# Reading a nanobody interface, trial by trial

The target is a bacterial molybdopterin synthase sulfur carrier subunit: MKIKLRFFGQLRDLTKRDEIELEVQNKTTVGDLIWLVGERFPQLREHLKVVSFAVDNEYATKDSELKDGNEVGLLPPISGGSHG

The starting binder is a nanobody (VHH): QVQLQESGGGLVQAGGSLRLSCAASGITLKNNILAWYRQTPGKQRERIAIIFLSGRITYVDSVKGRFTISRDDAKNTMYLQMNSLIPEDTAVYYCNLVHFTRFGMEEFWGRGTQVTVSS

Structure prediction before any mutation:
Amino acid sequence: MKIKLRFFGQLRDLTKRDEIELEVQNKTTVGDLIWLVGERFPQLREHLKVVSFAVDNEYATKDSELKDGNEVGLLPPISGGSHG
Amino acid sequence: QVQLQESGGGLVQAGGSLRLSCAASGITLKNNILAWYRQTPGKQRERIAIIFLSGRITYVDSVKGRFTISRDDAKNTMYLQMNSLIPEDTAVYYCNLVHFTRFGMEEFWGRGTQVTVSS
């Protein structure tokens, strides 16, 4: 099945992409997808420790089963940063 | 405290079999990604088998048809059945667990168990 993966915030900078299309096995979960993203984009692995996941603009859990045509968003936390 | 503890390693003749176990405490194996890795001195760890959250299992080509990963959720233990062993399988074998929180993923490792295959 095909899914669309969207990168937000610093993930866009690290991948140099807004989005990609991925082909995954049927019954792939969100958690499995995130693991596969870490394999495909090793530069993201540290960031994947602190991202939220959305499927079709709704919050998802690691166990959520993906469906063909789903749009998955990787949402890093908003950094409070050095501006205190 | 999360611990992964491997057992079942040792010395075996080529063509023989071993079954490795990985017992988990402080976390359940269910609902996590599980894997076996191996490492020879001077080389990077190689992932040889993985069970995804979906239940799908994959192997690297060098072990396909010879090794079988499995788990027993009631015993909170993962296994690696290794058949038709060859000297190239000599390595330290590690179990690995990837756990997902609402805020990302965490990775846990066992201490490793030595497998030595003599010709």

The site spans a helical face of the target, including Asp32, Trp35 and Glu39, the stretch from Arg45 to Ser52, and loops around Gln25 and Lys62. Residues are numbered sequentially along each chain, without an antibody numbering scheme, and CDR1 to CDR3 are the binder's variable loops.

All complexes here are computer models, and all binding outcomes are predictions from them, not measurements. Each trial makes replacements in the binder and compares the result with the parent, the best design so far.

## Trial 1

Would N31G, R56G and F100K disrupt binding? Yes, severely, the prediction says, so the parent stays.

In the parent, Asn31 makes a backbone hydrogen bond to target Lys62, Arg56 rests against target Gln25, and Phe100 packs on target Gly31, Ile34 and Lys62. The variant has no reliable placement. Lysine at 100 might be repelled by target Lys62, but no replacement is tested alone.

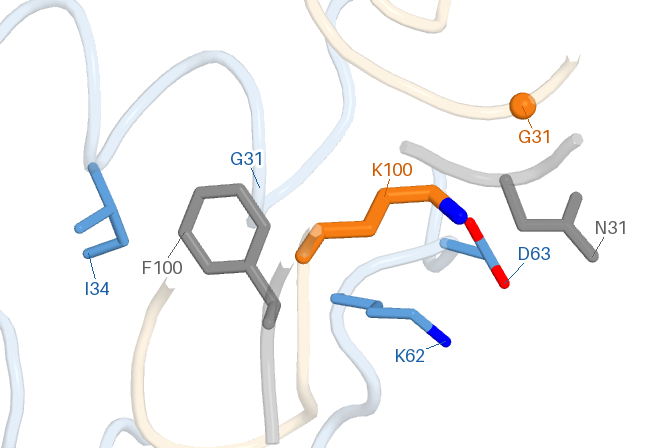
F100K and N31G near target Gly31, Ile34 and Lys62, with old side chains gray, new ones orange and target residues blue. Here and below, any dashes link polar atoms that lie close in one sampled model; the text follows the consensus of the predictions, so the two can differ.

## Trial 2

What happens when the binder carries F100K and M105S? Predicted binding deteriorates sharply, and the pair is dropped.

Both remove hydrophobic side chains from CDR3: the Phe100 ring, and Met105, which lies against target Leu48. The model cannot settle on a complex, plausibly because charged lysine and small, polar serine cover these greasy surfaces poorly.

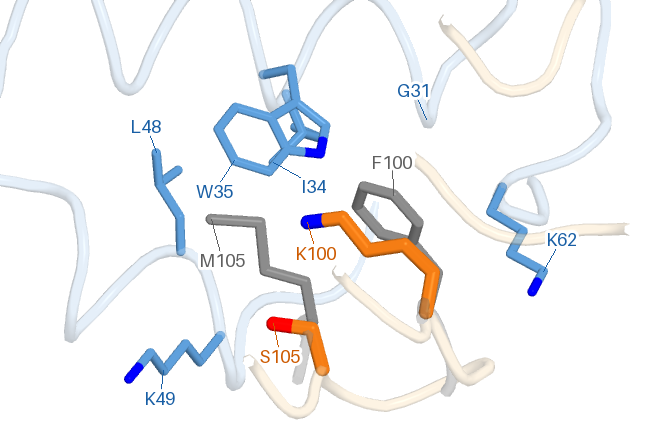
F100K and M105S with target Ile34, Trp35, Leu48 and Lys62.

## Trial 3

If we swap in S54A and F103L, does the binder hold on any differently? Yes, it is predicted to lose much of its hold, so neither stays.

Ser54 hydrogen-bonds to target Asp32 through both backbone and side chain, and alanine lacks the hydroxyl. Phe103 pairs backbone to backbone with target Val50. Leucine could in principle do that too, but no dependable model emerges to show it.

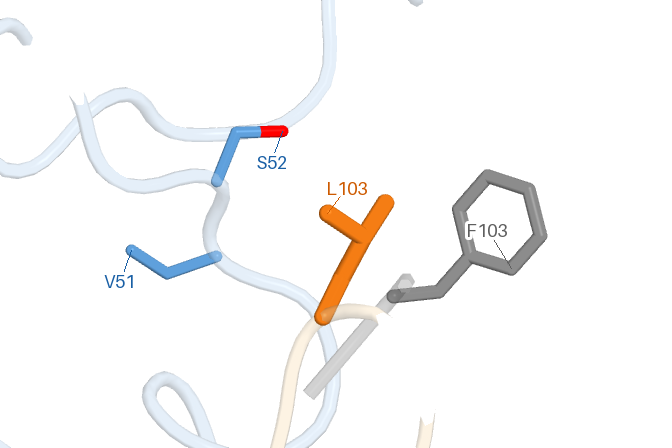
F103L beside target Val51 and Ser52.

## Trial 4

V98M, R102V and E107W: keep or toss? Toss; computed binding is far worse.

In the parent's CDR3, Val98 packs on target Trp35, Arg102 only brushes target Val51, and Glu107 has no steady partner. The variant's position is uncertain. The longer methionine or bulky tryptophan may crowd the interface.

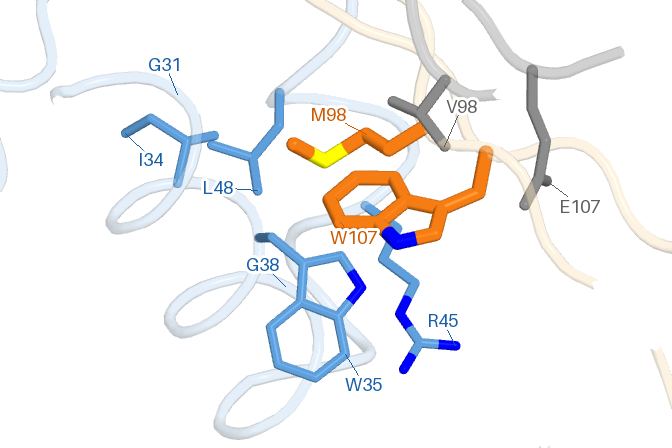
E107W and V98M near target Trp35, Arg45 and Leu48.

## Trial 5

Would G104V disrupt binding? Yes, the predicted loss is large, and glycine stays.

Gly104 lies close along target residues Leu48 to Val51 and Phe53, touching them only lightly. Valine alone is enough to leave the complex unresolved. A branched side chain probably finds no room here, or prevents a backbone shape that glycine allows.

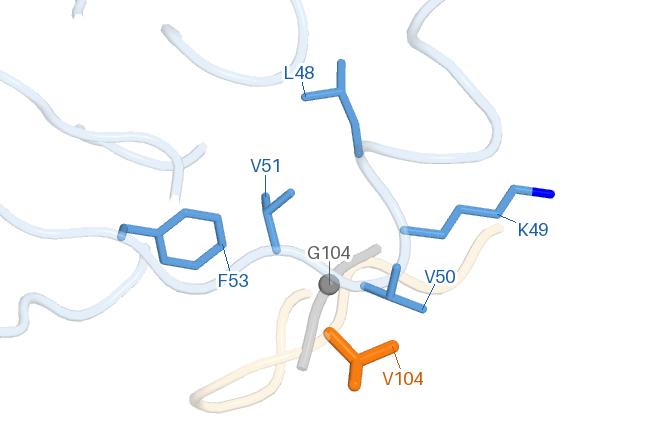
G104V beside target Leu48, Lys49, Val50, Val51 and Phe53.

## Trial 6

What happens with I33Y, F52M and L53T? Modelled binding falls steeply, and the parent stands.

Ile33 in CDR1 packs on target Trp35. In CDR2, Phe52 covers target Asp32, Trp35 and Leu36, while Leu53 meets target Gly31, Asp32 and Lys62. No convincing arrangement survives, perhaps because three closely fitted side chains change shape at once.

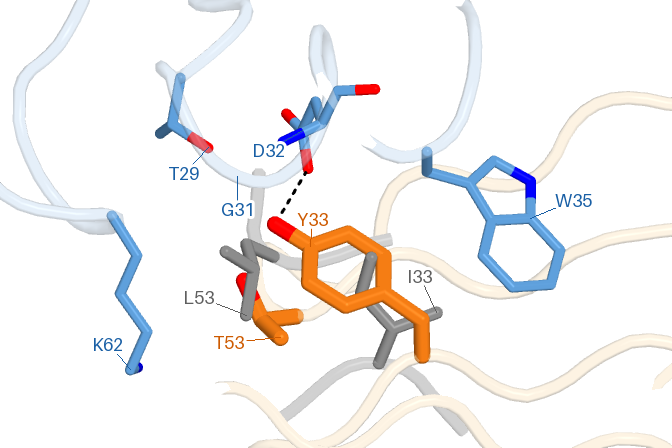
I33Y and L53T near target Gly31, Asp32, Trp35 and Lys62.

## Trial 7

Does swapping in I33K, F52M and F103M change the binder's hold? Yes, it is expected to be far weaker, so all are discarded.

Lysine brings charge where Ile33 meets target Trp35, and the methionines remove rings from beside that tryptophan and from the CDR3 stretch paired with target Val50. Any of these could explain why the model finds no clear fit.

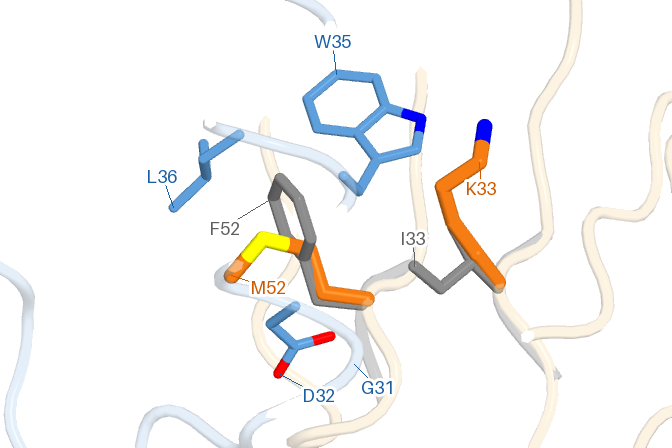
F52M and I33K, overlaid on the parent's pose, near target Asp32, Trp35 and Leu36.

## Trial 8

F100S and F103L: keep or toss? Toss; predicted binding is much poorer.

Serine is too small to reproduce Phe100's packing on target Gly31, Ile34 and Lys62, and leucine again replaces the ring near target Val50. The variant cannot be placed reliably. F103L also appears in trial 3, but never alone, so its share is unknown.

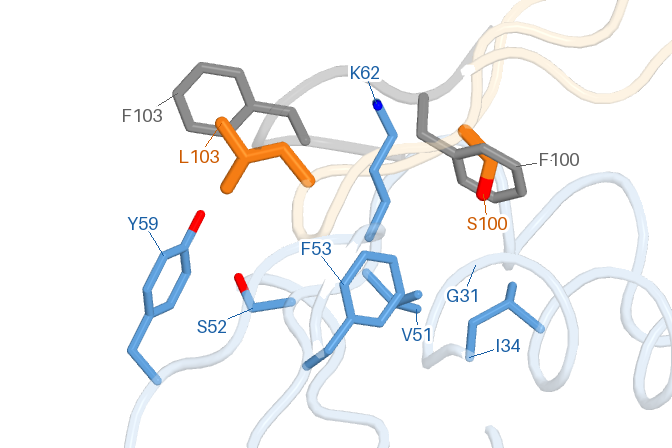
F103L and F100S, overlaid on the parent's pose, near target Ile34, Val51, Ser52 and Lys62.

## Trial 9

Would L53S disrupt binding? Yes, heavily, according to the model, so leucine remains.

Leu53 packs on target Gly31, Asp32 and Lys62 and makes a backbone hydrogen bond to that aspartate. Serine has the same backbone atoms, yet yields no trustworthy complex. This suggests that leucine's nonpolar bulk matters, covering the exposed spot at the target's glycine.

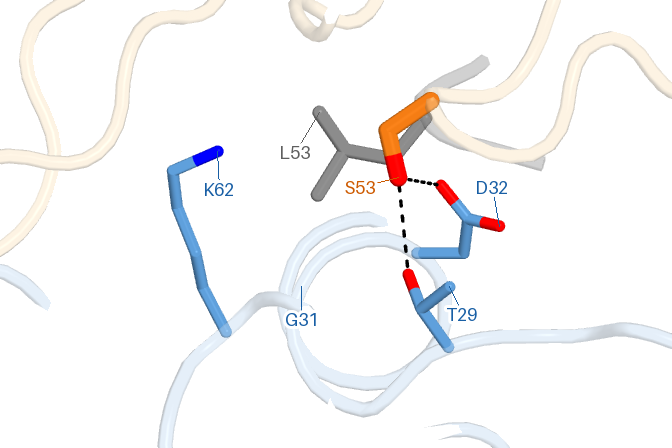
L53S with target Thr29, Gly31, Asp32 and Lys62.

## Trial 10

What happens when the binder carries T58V and E106H? Predicted binding improves, and this becomes the parent.

Position 58 has no steady target contact before or after. Glu106 has none either, but His106 packs on target Lys49, whose long side chain offers a surface for a ring. Binder Met105 gains contact with target Trp35, while Phe52 loses target Leu36. The histidine is a tempting explanation, but valine may contribute indirectly.

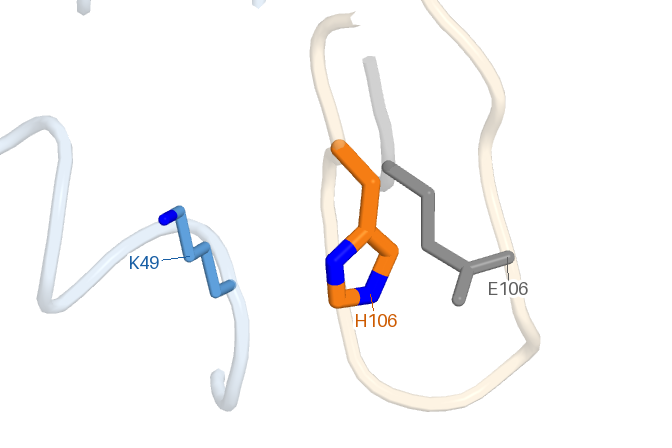
E106H beside target Lys49.

## Trial 11

If we swap in V98Y, F103Y and M105L, does the hold change? Yes, the computed hold is far weaker, and the parent stays.

In this parent, Val98 touches target Trp35, Phe103 pairs with the backbone of target Val50 and Val51, and Met105 packs on target Ile34, Trp35 and Leu48. The variant has no well-defined position. Tyrosine may be too large at 98, or branched leucine may fit less well than flexible methionine.

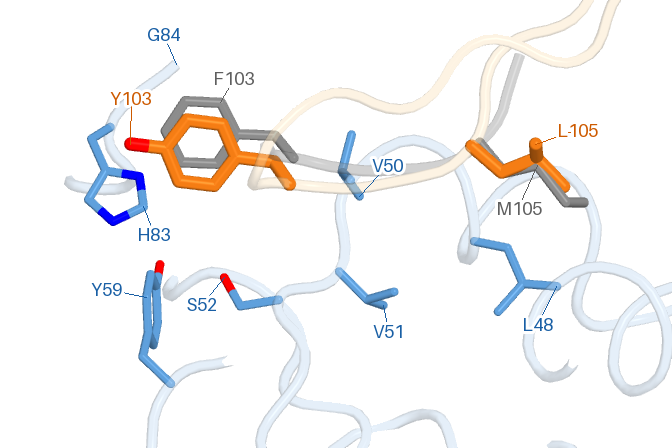
F103Y and M105L near target Leu48, Val50, Val51 and Ser52.

## Trial 12

N31G: keep or toss? Keep; modelled binding improves, giving a new parent.

By now Asn31 only grazes target Lys62, and glycine restores a backbone hydrogen bond to it. That bond needs no side chain, and glycine's flexibility may help CDR1 reach it. In hindsight, trial 1's loss more likely involves R56G or F100K.

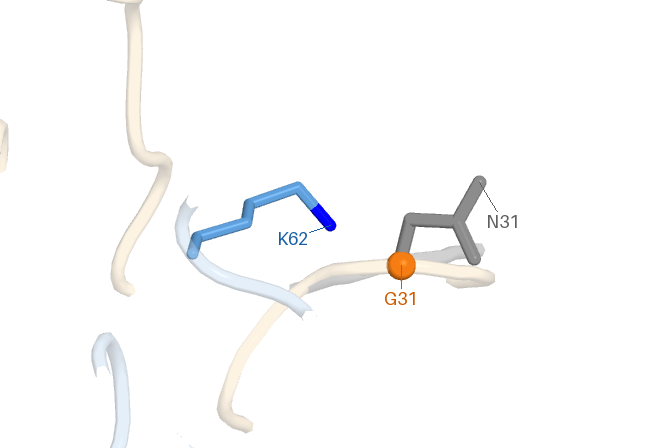
N31G beside target Lys62.

## Trial 13

Would R102P disrupt binding? No, predicted binding looks undisturbed, but without a gain the parent stays.

Arg102 skims target Val51 and Ser52; proline skims those and target Phe53. Neither makes a firm contact, so the positive charge seems dispensable, and CDR3 apparently accepts proline's rigid backbone here.

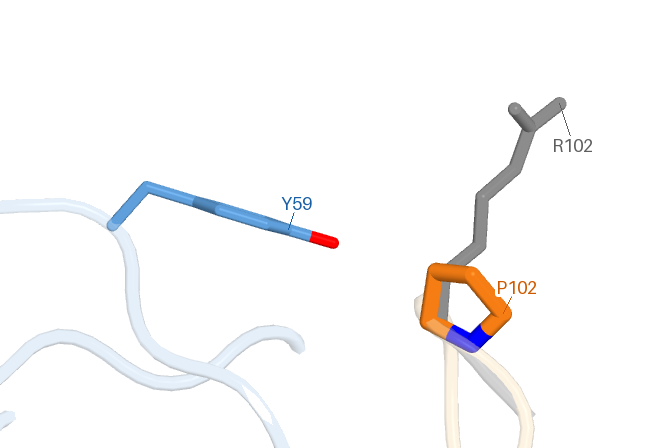
R102P with target Tyr59.

## Trial 14

What happens with I33L, L53F and V98L? Binding is predicted to deteriorate greatly, so none is retained.

Ile33 and Val98 both touch target Trp35, and Leu53 sits against target Thr29, Gly31, Asp32 and Lys62. All three replacements are hydrophobic, yet no credible complex forms in the model. Size and branching probably matter as well as greasiness.

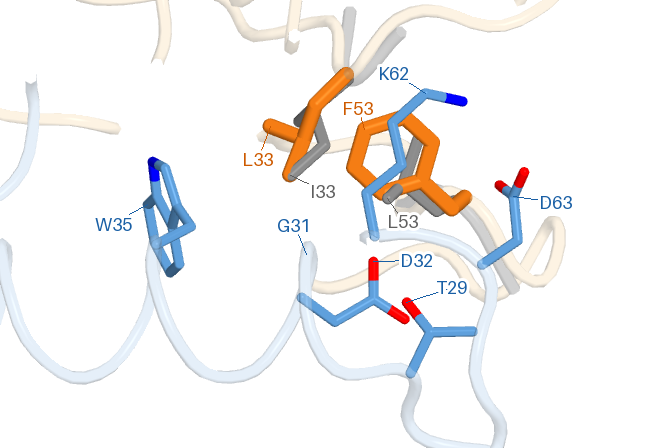
L53F and I33L near target Gly31, Asp32, Trp35 and Lys62.

## Trial 15

Does the binder hold on differently with R56Q and V98A? Yes, it is predicted to hold better, and both pass into the new parent.

Gln56 keeps arginine's packing on target Gln25 without the charge, while Ala98 largely withdraws from target Trp35. Binder Phe52 regains target Leu36, and His106 adds a hydrogen bond to target Lys49's backbone. Binder Leu53 and Met105 lose packing on target Thr29 and Leu48, respectively. A smaller residue at 98 may let the loops settle, though the two effects cannot be separated.

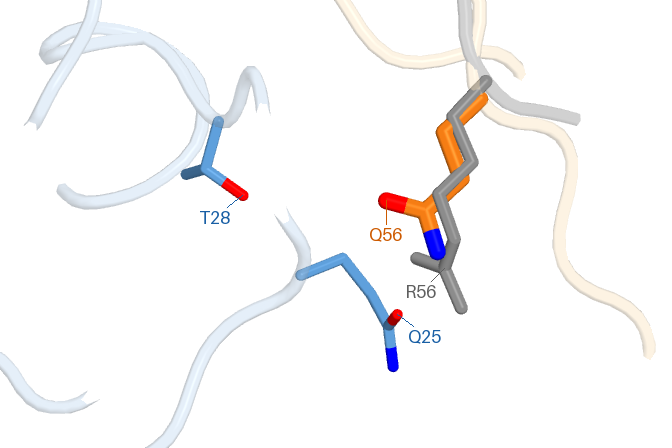
R56Q beside target Gln25 and Thr28.

## Trial 16

L53S and E107V: keep or toss? Toss; expected binding drops a long way.

Serine again removes Leu53's packing around target Gly31. Glu107 now forms a salt bridge with target Arg45, which uncharged valine cannot make. The variant's placement is unreliable, but L53S does that alone in trial 9, so the bridge's worth remains unknown.

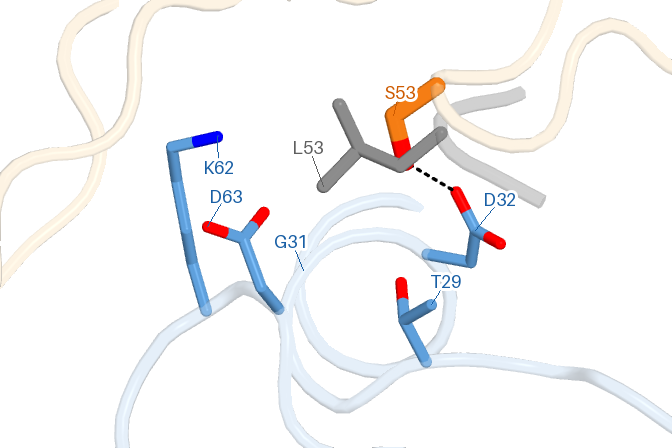
L53S near target Gly31, Asp32 and Lys62.

## Trial 17

Would F100V disrupt binding? No, computed binding is about level, and the parent keeps phenylalanine.

Valine still packs on target Gly31 and Lys62 but misses Ile34. Binder Phe103 loses its hydrogen bonds to target Val50 and Val51, and His106 its bond to target Lys49. The contacts do not explain why this costs so little. Hydrophobic character may suffice at 100, which would fit the earlier losses involving lysine and serine.

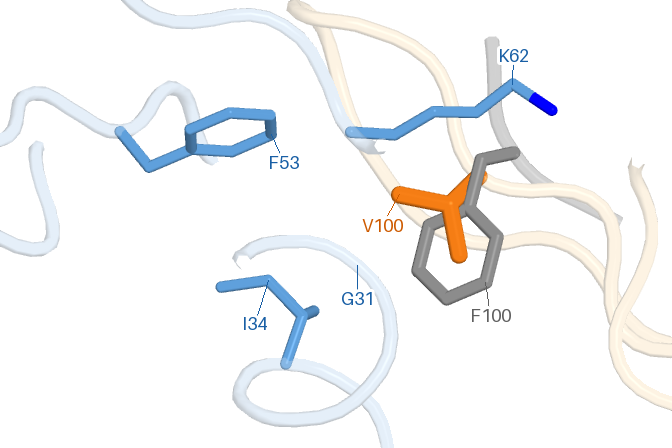
F100V with target Gly31, Ile34, Phe53 and Lys62.

## Trial 18

What happens when the binder carries L29V, V58P and R102P? Predicted binding improves, and all three are carried forward.

Positions 29 and 58 have no steady target contact before or after, and Pro102, like arginine, makes only glancing contact near target Val51. Binder Gln56 gains a hydrogen bond to target Asn26's backbone. Proline at 58 might steady CDR2. R102P alone is neutral in trial 13, hinting that the gain involves the other replacements.

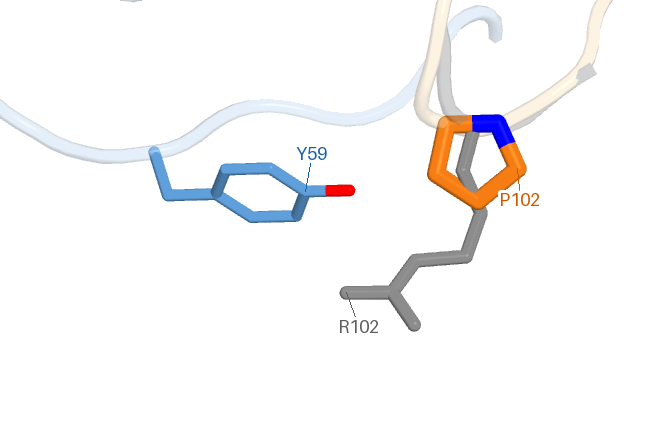
R102P shown with target Tyr59.

## Trial 19

If we swap in L53I, S54L and F103Y, does the hold change? Yes, it is predicted to weaken, so the parent stands.

Ile53 preserves leucine's contacts and adds target Thr29, and Tyr103 keeps the backbone pairing with target Val50 and Val51. Leu54 gives up both of serine's hydrogen bonds to target Asp32, lying instead against target Lys27, Thr29 and Glu65. Binder Gln56 shifts its packing from target Gln25 to Lys27. Depriving the aspartate of its partner is a likely cost, though S54L is not tested alone.

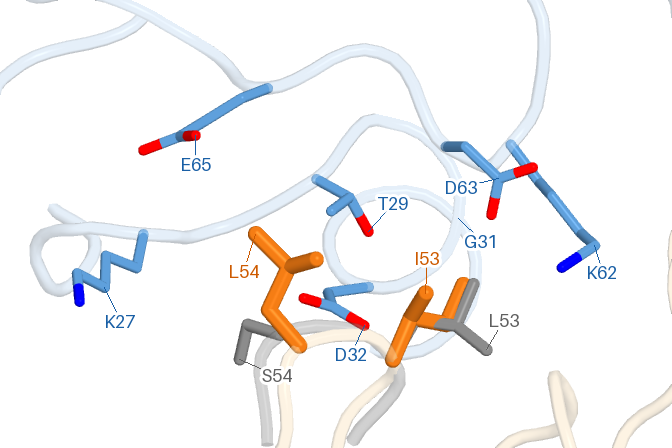
L53I and S54L near target Lys27, Thr29, Asp32 and Glu65.

## What this target wants

The best design comes from trial 18 and is predicted to bind far better than the start, with a confidently modelled interface: QVQLQESGGGLVQAGGSLRLSCAASGITVKGNILAWYRQTPGKQRERIAIIFLSGQIPYVDSVKGRFTISRDDAKNTMYLQMNSLIPEDTAVYYCNLAHFTPFGMHEFWGRGTQVTVSS

It carries L29V, N31G, R56Q, T58P, V98A, R102P and E106H.

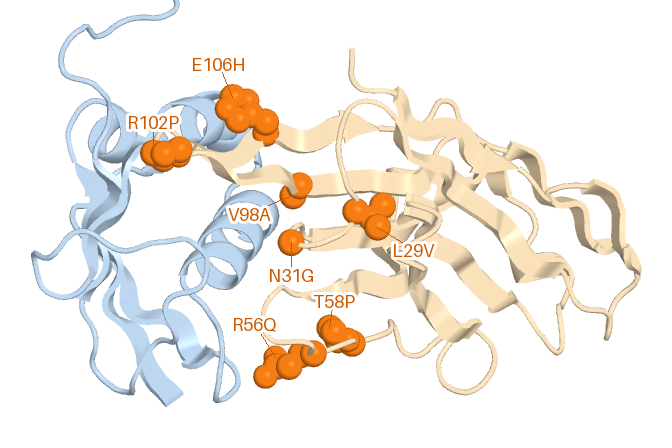
The final complex, with the target pale blue, the binder pale orange and side chains that differ from the start as orange spheres.

The predictions favor a hydrophobic cradle for target Trp35, built from binder Ile33, Ile50, Phe52 and Met105, with framework Arg47 packing alongside and pairing with target Glu39. Around target Gly31 and Lys62, they favor leucine at binder position 53, phenylalanine or valine at 100, and glycine at 31. Polar partners complete this side: binder Ser54 for target Asp32, and Gln56 for target Gln25 and Asn26.

In CDR3, the favored arrangement runs binder Phe103, Gly104 and Met105 backbone to backbone with target Leu48, Val50 and Val51. Binder His106 meets target Lys49, and Glu107 pairs with target Arg45.

The clearest things to avoid are serine at binder position 53 and valine at 104, each a large predicted loss alone. Combined replacements also caution against larger side chains at 98, polar ones at 100, and removing the hydroxyl at 54. The predicted gains come from adjusting the rim and the supporting residues while most of the hydrophobic center stays intact.